The target is 3-dehydroquinate dehydratase from Actinomycetota, an enzyme of the shikimate pathway. Its site spans a helix and the neighbouring strands, with aromatic, polar and charged side chains.

The target sequence: MARVRVAVLNGVNLDVLGRRSPEHYGGLTLAELESRIYAWSKELECTTRCRQTNHEGQFVEWCHDALDWADGVILNPGAWSHYSYAIRDAVELFTIPVLEVHLSNIKEREEWRRQSVVSDLATKVIFGKGPDGYREALAFLAENAKAGEAGAEAPPPEETS

The starting design, a 65-residue minibinder: MELTEEQLQKVLDFLKENGLDYVLFSGKGLTKAEYEQFYYIIEAGEDDEDWDAKEDIEEVIERRQ

Here is the predicted structure of the unmutated complex.
């Protein structure tokens, strides 16, 4: 069985998640978040690579890298999602599914968090579910990321082109 | 998620084999979540030949500031 390959890209300030507001982030550390993501990936039979950076250019380059190996992408750019057209241009290159995730409910916070420069490029946007948003995104990709390749995991039937 | 003794030993062996065991004695060492994260990264590298578990663990270690 070929596993779905997922790039999980976490952006600015996600490395200090455990120091951020417990009201919005529940005291979760990045290590705890990534550990859960890897555990869920094993359950869902995905091969997942988690990366985080506070350097916008590095995030762009990781998007470019994912073009070559990923079957699907989970993005949480942090604040960059609200204004970074550099990241938007990188995300625009994906022909594979892109799931945008926000840990907090951005619709119930500051007005500037309601805008995203990447949401219209995303296959699905998930917010306000804490770490479970990543599980939902992984499940979506596990089921859908290779839908266009053959439509089946078993040997193809004798239907010919 | 809680590692078994065998799983924990697998992480420790990997760190030693790859010259990364210095992280165990740097600052406060590794948290429980970090041991779990390393375990899953190592397993992913065993399941996918295009995966470089050492490289990914090194990235995690570097961002621990």
């Amino acid at each position: 069985m070929a596993r779905v390959r997922v790039a999980v890209l976490n952006g600015v300030n996600l490395d200090v998640l455990g120091r951020r507001s417990p009201e919005h982030y529940g005291g979760l550390t990045l290590a705890e978040l990534e550990s859960r993501i890897y555990a869920w990936s094993k359950e869902l039979e995905c091969t997942t690579r988690c990366r985080q950076t506070n350097h916008e250019g590095q995030f762009v380059e990781w998007c470019h890298d994912a073009l070559d190996w990923a079957d699907g992408v989970i993005l949480n750019p942090g604040a960059w999602s609200h204004y970074s057209y550099a990241i938007r241009d990188a995300v625009e290159l994906f022909t594979i599914p892109v799931l945008e995730v926000h840990l907090s409910n951005i619709k119930e916070r500051e007005e500037w968090r309601r805008q995203s420069v990447v949401s219209d490029l995303a296959t699905k946007v998930i917010f306000g579910k804490g770490p479970d948003g990543y599980r939902e995104a992984l499940a979506f990709l596990a089921e859908n990321a290779k839908a266009g390749e053959a439509g089946a995991e078993a040997p193809p039937p004798e239907e010919t082109s | 998620m809680e590692l078994t003794e065998e799983q924990l030993q697998k992480v420790l062996d990997f760190l030693k084999e790859n010259g990364l065991d210095y992280v165990l004695f740097s600052g406060k060492g590794l948290t429980k979540a970090e041991y779990e994260q390393f375990y899953y990264i190592i397993e992913a590298g065993e399941d996918d030949e295009d995966w470089d578990a050492k490289e990914d663990i090194e990235e995690v270690i570097e961002r621990r500031q």

The binder's third helix lay along the target helix bearing Tyr38 and Lys42. The loop that followed met target Arg5 and Thr47, and the fourth helix faced target Arg49 and Arg51. All structures and binding outcomes here were computed rather than measured. Each step made one substitution in the best binder so far, the reference.

## Step 1: position 36

Changing glutamate 36 to isoleucine left predicted binding about the same. This third-helix residue traded a hydrogen bond to target Ser35 for simple packing against it, which suggests the bond was worth little. The reference stayed.

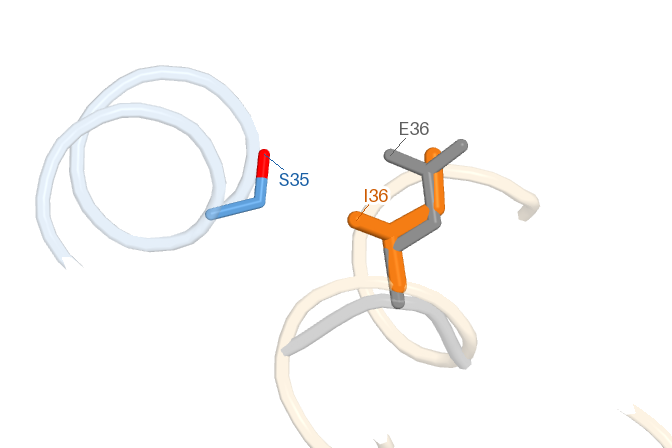
Glutamate 36 to isoleucine beside target Ser35, with the old side chain gray, the new one orange and the target blue. Only one of the repeated predictions is pictured each time, with dashes for its possible hydrogen bonds; the discussion ignores those that don't recur across predictions.

## Step 2: position 55

With glutamate 55 to valine, predicted binding was far weaker. The glutamate had formed a salt bridge from the fourth helix to target Arg49. Valine cannot do that, a plausible cause, though the variant could not be placed reliably on the target.

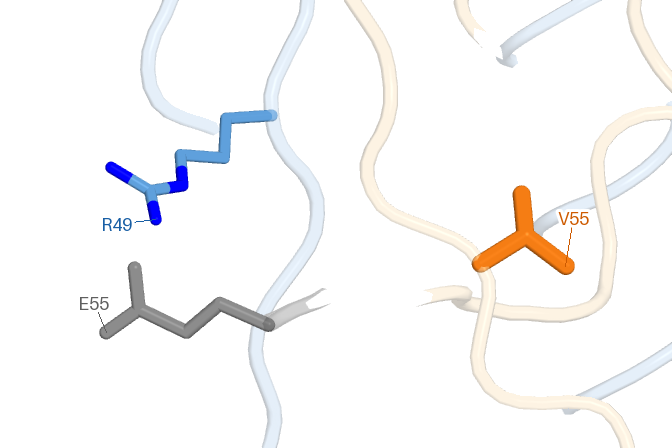
Glutamate 55 to valine near target Arg49, overlaid on the reference pose.

## Step 3: position 34

Taking the binder's glutamate 34 to methionine was predicted to impair binding severely. The glutamate had only grazed target Ala31, yet the variant had no dependable binding arrangement. The contacts do not explain this.

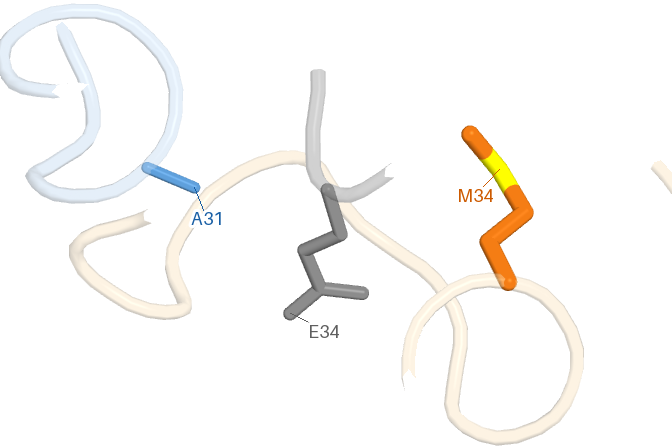
Binder glutamate 34 to methionine near target Ala31, overlaid on the reference pose.

## Step 4: position 36

Glutamate 36 to aspartate was expected to enhance affinity greatly, and it became the reference. The shorter acid gave up the hydrogen bond and scarcely reached target Ser35. Meanwhile, binder Tyr40 gained hydrogen bonds to the target backbone at Cys46 and Thr48, while salt bridges to target Lys42 and Arg3 were lost. A side chain smaller than glutamate or isoleucine may have let the helix settle better.

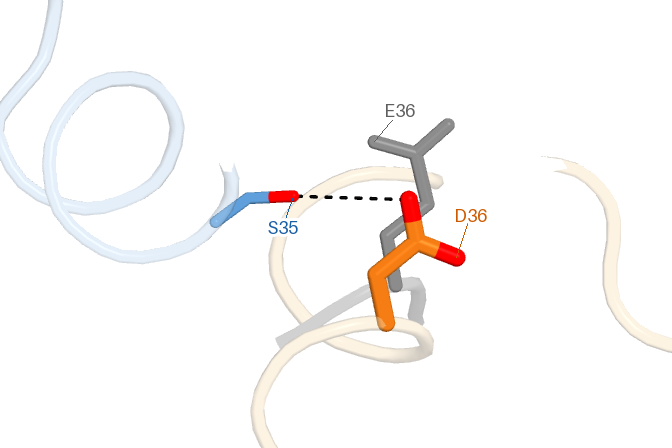
Glutamate 36 to aspartate beside target Ser35.

## Step 5: position 51

The predicted effect of tryptophan 51 to phenylalanine was negative. From the binder's loop, tryptophan had rested against target Thr47, Thr48, Arg49 and Trp69. Phenylalanine kept only Thr47 and Arg49, so its smaller ring probably covered too little surface.

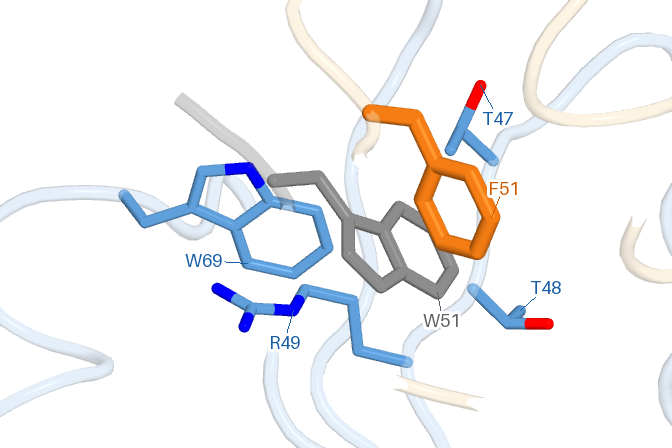
Tryptophan 51 to phenylalanine among target Thr47, Thr48, Arg49 and Trp69.

## Step 6: position 44

Alanine 44 to glutamine was predicted to strengthen binding greatly. Alanine, on the third helix, had made no lasting contact. Glutamine reached target Tyr38, Thr47 and Thr48 and hydrogen-bonded to the Thr48 backbone, while binder Tyr40 lost its own backbone bonds. The longer amide apparently bridged a gap, and it joined Asp36 in the reference.

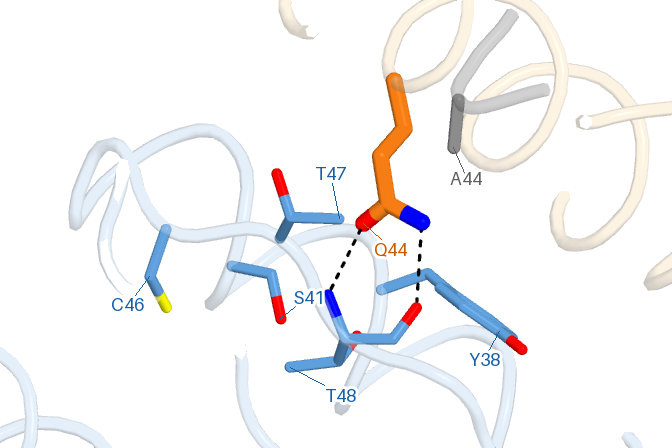
Alanine 44 to glutamine with target Tyr38, Thr47 and Thr48.

## Step 7: position 56

Aspartate 56 to valine had an essentially neutral predicted effect and was not kept. On the fourth helix, valine still leaned on target Arg49 but lost the aspartate's salt bridges to Arg49 and Arg51. Binder Glu55 lost its bridges too, but binder Glu59 took up both arginines, perhaps compensating.

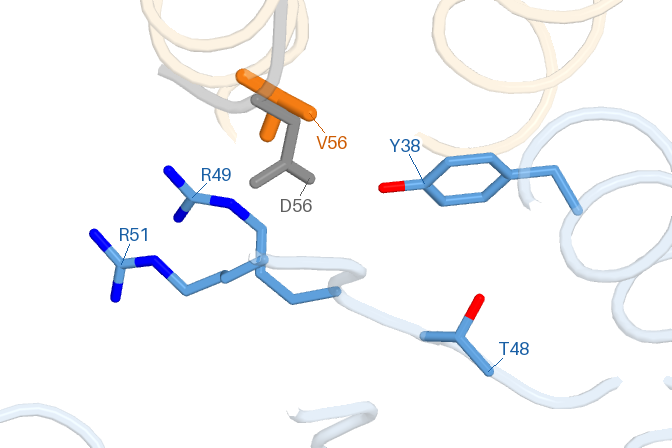
Aspartate 56 to valine facing target Arg49 and Arg51.

## Step 8: position 51

Tryptophan 51 to phenylalanine, now alongside Gln44, was again expected to reduce affinity. The smaller ring held on to target Thr47 and Arg49 but lost Arg5 and Trp69. In both backgrounds, tryptophan's breadth seemed to matter.

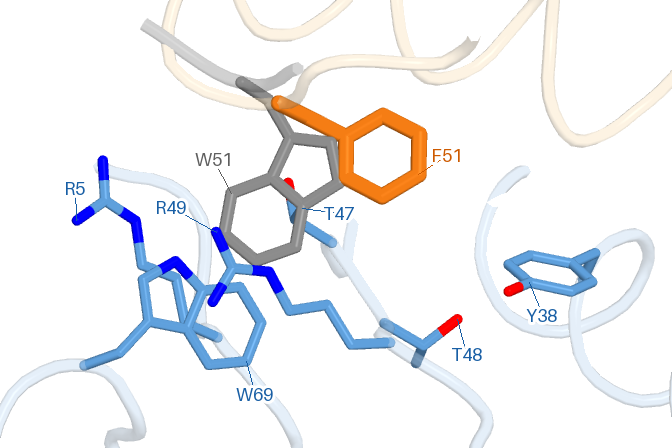
Tryptophan 51 to phenylalanine among target Arg5, Thr47, Arg49 and Trp69.

## Step 9: position 56

Predicted binding was weaker with aspartate 56 to glutamate. The salt bridges to target Arg49 and Arg51 survived, but the packing against Arg49 did not, and binder Trp51 shifted from target Arg5, Arg49 and Trp69 to Tyr38. Since uncharged valine was tolerated, extra length was the likely problem.

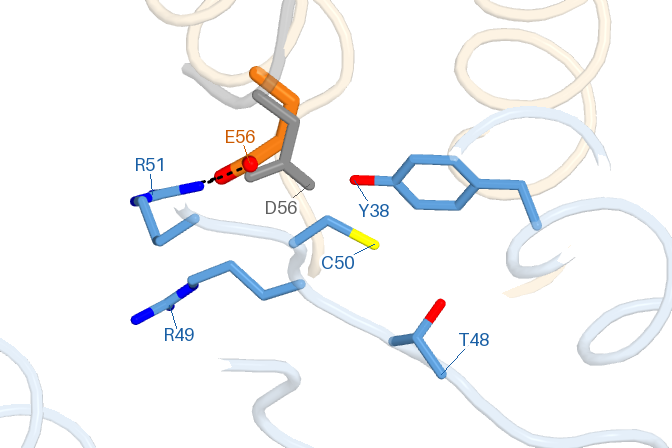
Aspartate 56 to glutamate with target Tyr38, Arg49 and Arg51.

## Step 10: position 48

Aspartate 48 to histidine was predicted to weaken binding sharply. This loop aspartate had touched target Arg3, formed a salt bridge with Arg5 and hydrogen-bonded to Thr47. Histidine kept the hydrogen bond but lost Arg3 and merely lay against Arg5. A bulkier, largely neutral ring probably suited this basic patch poorly.

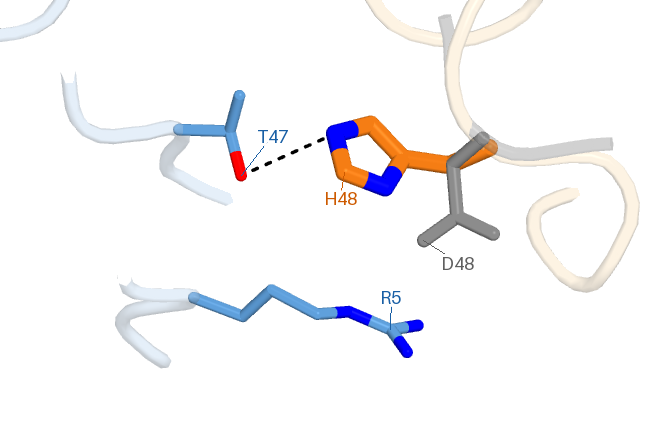
Aspartate 48 to histidine near target Arg5 and Thr47, with the old binder overlaid on the new pose.

## Step 11: position 48

For aspartate 48 to glutamate, the predicted effect was negative. Glutamate preserved the bonds to target Arg5 and Thr47, but contact with Arg3 went, as did binder Asp47's salt bridge to target Lys42. Charge alone was apparently not enough.

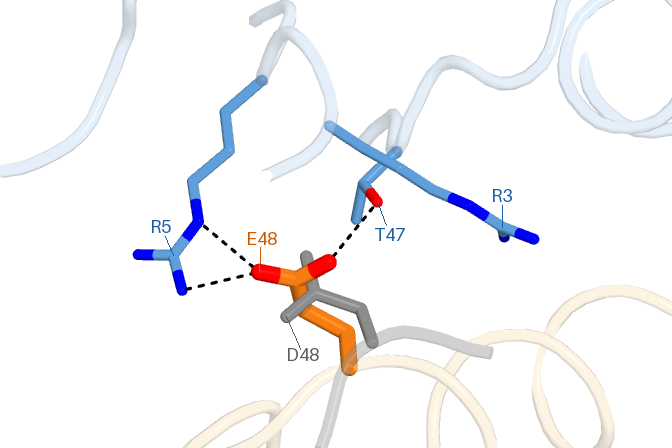
Aspartate 48 to glutamate with target Arg3, Arg5 and Thr47.

## Step 12: position 48

Aspartate 48 to asparagine was also expected to reduce affinity. Similar in size but uncharged, asparagine only brushed target Arg5 and Thr47, and binder Asp47 again lost target Lys42. Together, these substitutions suggest the position needed both short reach and negative charge.

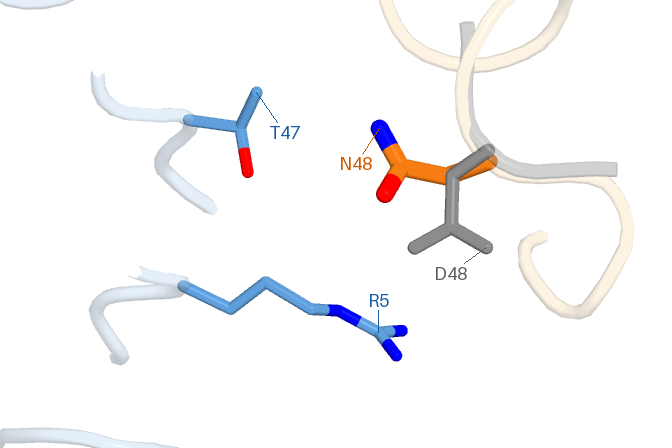
Aspartate 48 to asparagine near target Arg5 and Thr47, with the old binder overlaid on the new pose.

## Step 13: position 56

Aspartate 56 to phenylalanine made predicted binding far weaker. The ring lay against target Arg49 and Arg51 without pairing with their charges, and the binder's third helix lost some contacts with target Tyr38 and Lys42. Given the valine and glutamate results, bulk probably mattered more than charge.

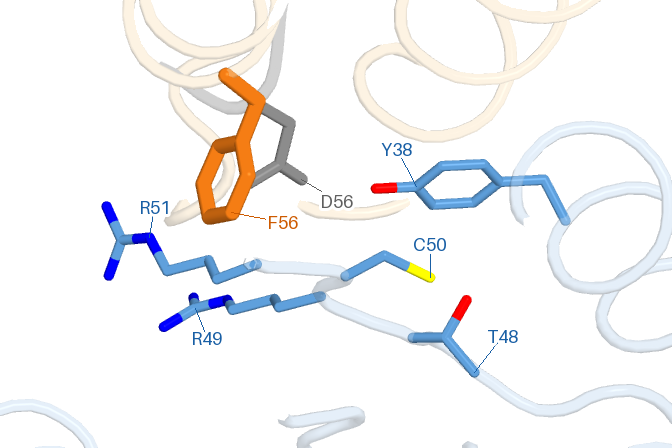
Aspartate 56 to phenylalanine with target Tyr38, Arg49 and Arg51.

## Step 14: position 40

Tyrosine 40 to leucine was predicted to improve binding, and it entered the reference. Leucine stayed against target Tyr38 and Ala39 and gave up Lys42. No new contact explains the gain. With Gln44 now bonding to the target backbone, a compact, helix-friendly hydrophobic residue may simply have fitted better.

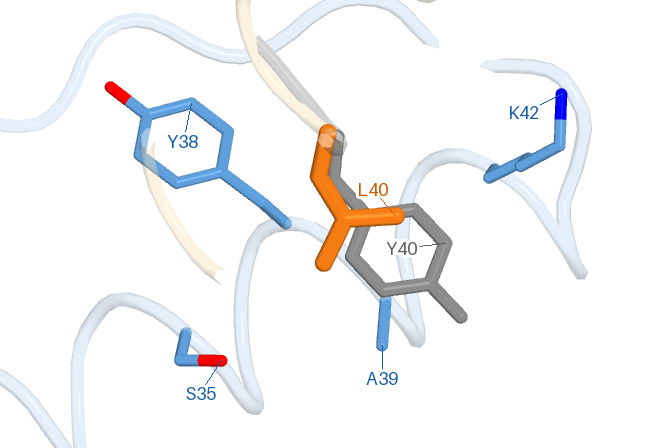
Tyrosine 40 to leucine beside target Tyr38, Ala39 and Lys42.

## Step 15: position 63

The predicted effect of arginine 63 to glutamate was strongly negative. From the fourth helix, arginine had lain against target Leu30 and Gln52 and formed a salt bridge with target Glu34. The variant's placement was uncertain, but repulsion between the acids is a reasonable inference.

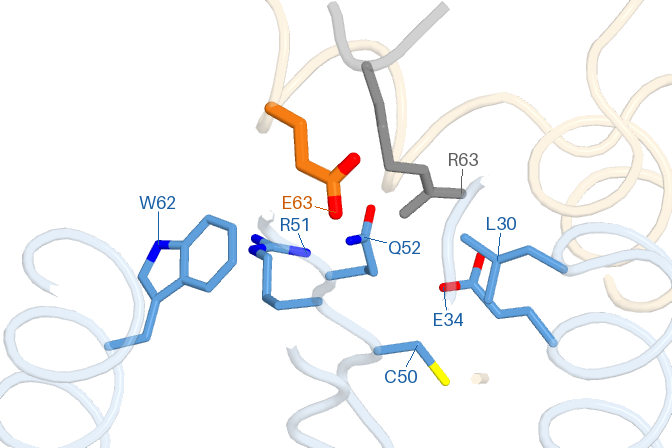
Arginine 63 to glutamate near target Leu30, Glu34 and Gln52, overlaid on the reference pose.

## Step 16: position 60

Valine 60 to isoleucine left expected affinity about level and was not kept. Both side chains only skimmed target Glu34, suggesting a peripheral position. Binder Gln37 and Gln44 lost their packing against target Tyr38 at no evident cost.

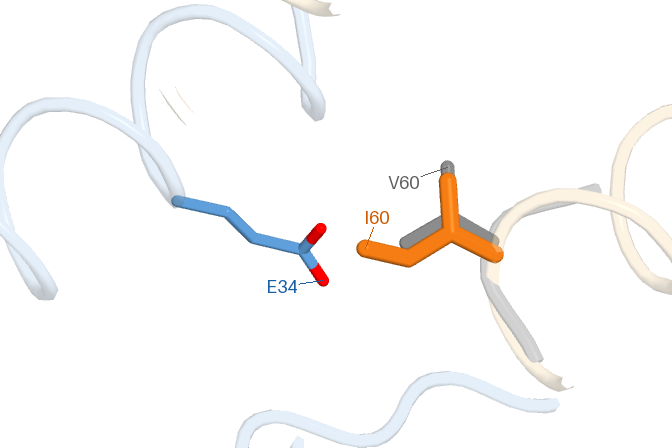
Valine 60 to isoleucine near target Glu34.

## What the predictions favor

The best design combined glutamate 36 to aspartate, alanine 44 to glutamine and tyrosine 40 to leucine. Its interface was modelled confidently, and its predicted binding was far stronger than the starting design's.

Its sequence: MELTEEQLQKVLDFLKENGLDYVLFSGKGLTKAEYDQFYLIIEQGEDDEDWDAKEDIEEVIERRQ

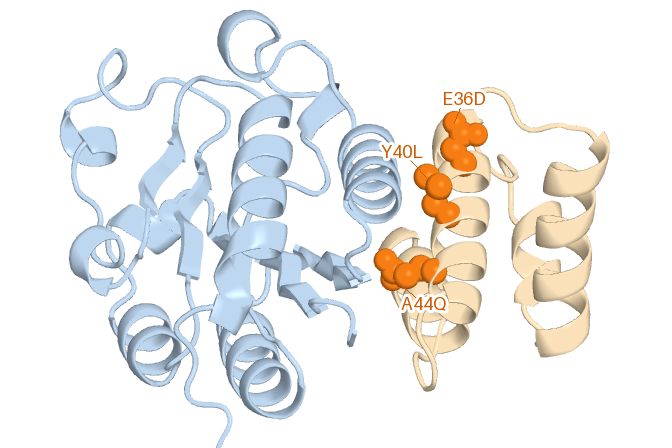
The final complex, with the target pale blue, the binder pale orange and the substituted side chains as orange spheres.

Along the binder's third helix, the predictions favor a short aspartate at 36, leucine at 40 against target Tyr38 and Ala39, and glutamine at 44 reaching the target's Thr48 backbone. In the loop, they favor aspartate at 48 for target Arg5 and a broad tryptophan at 51. On the fourth helix, they favor glutamate at 55 and a small residue at 56 facing target Arg49 and Arg51, with arginine at 63 opposite target Glu34.

They disfavor removing the charge at 55, reversing it at 63, shrinking the ring at 51 and, for unclear reasons, placing methionine at 34. At 48 and 56, they disfavor larger side chains, even when the charge is conserved.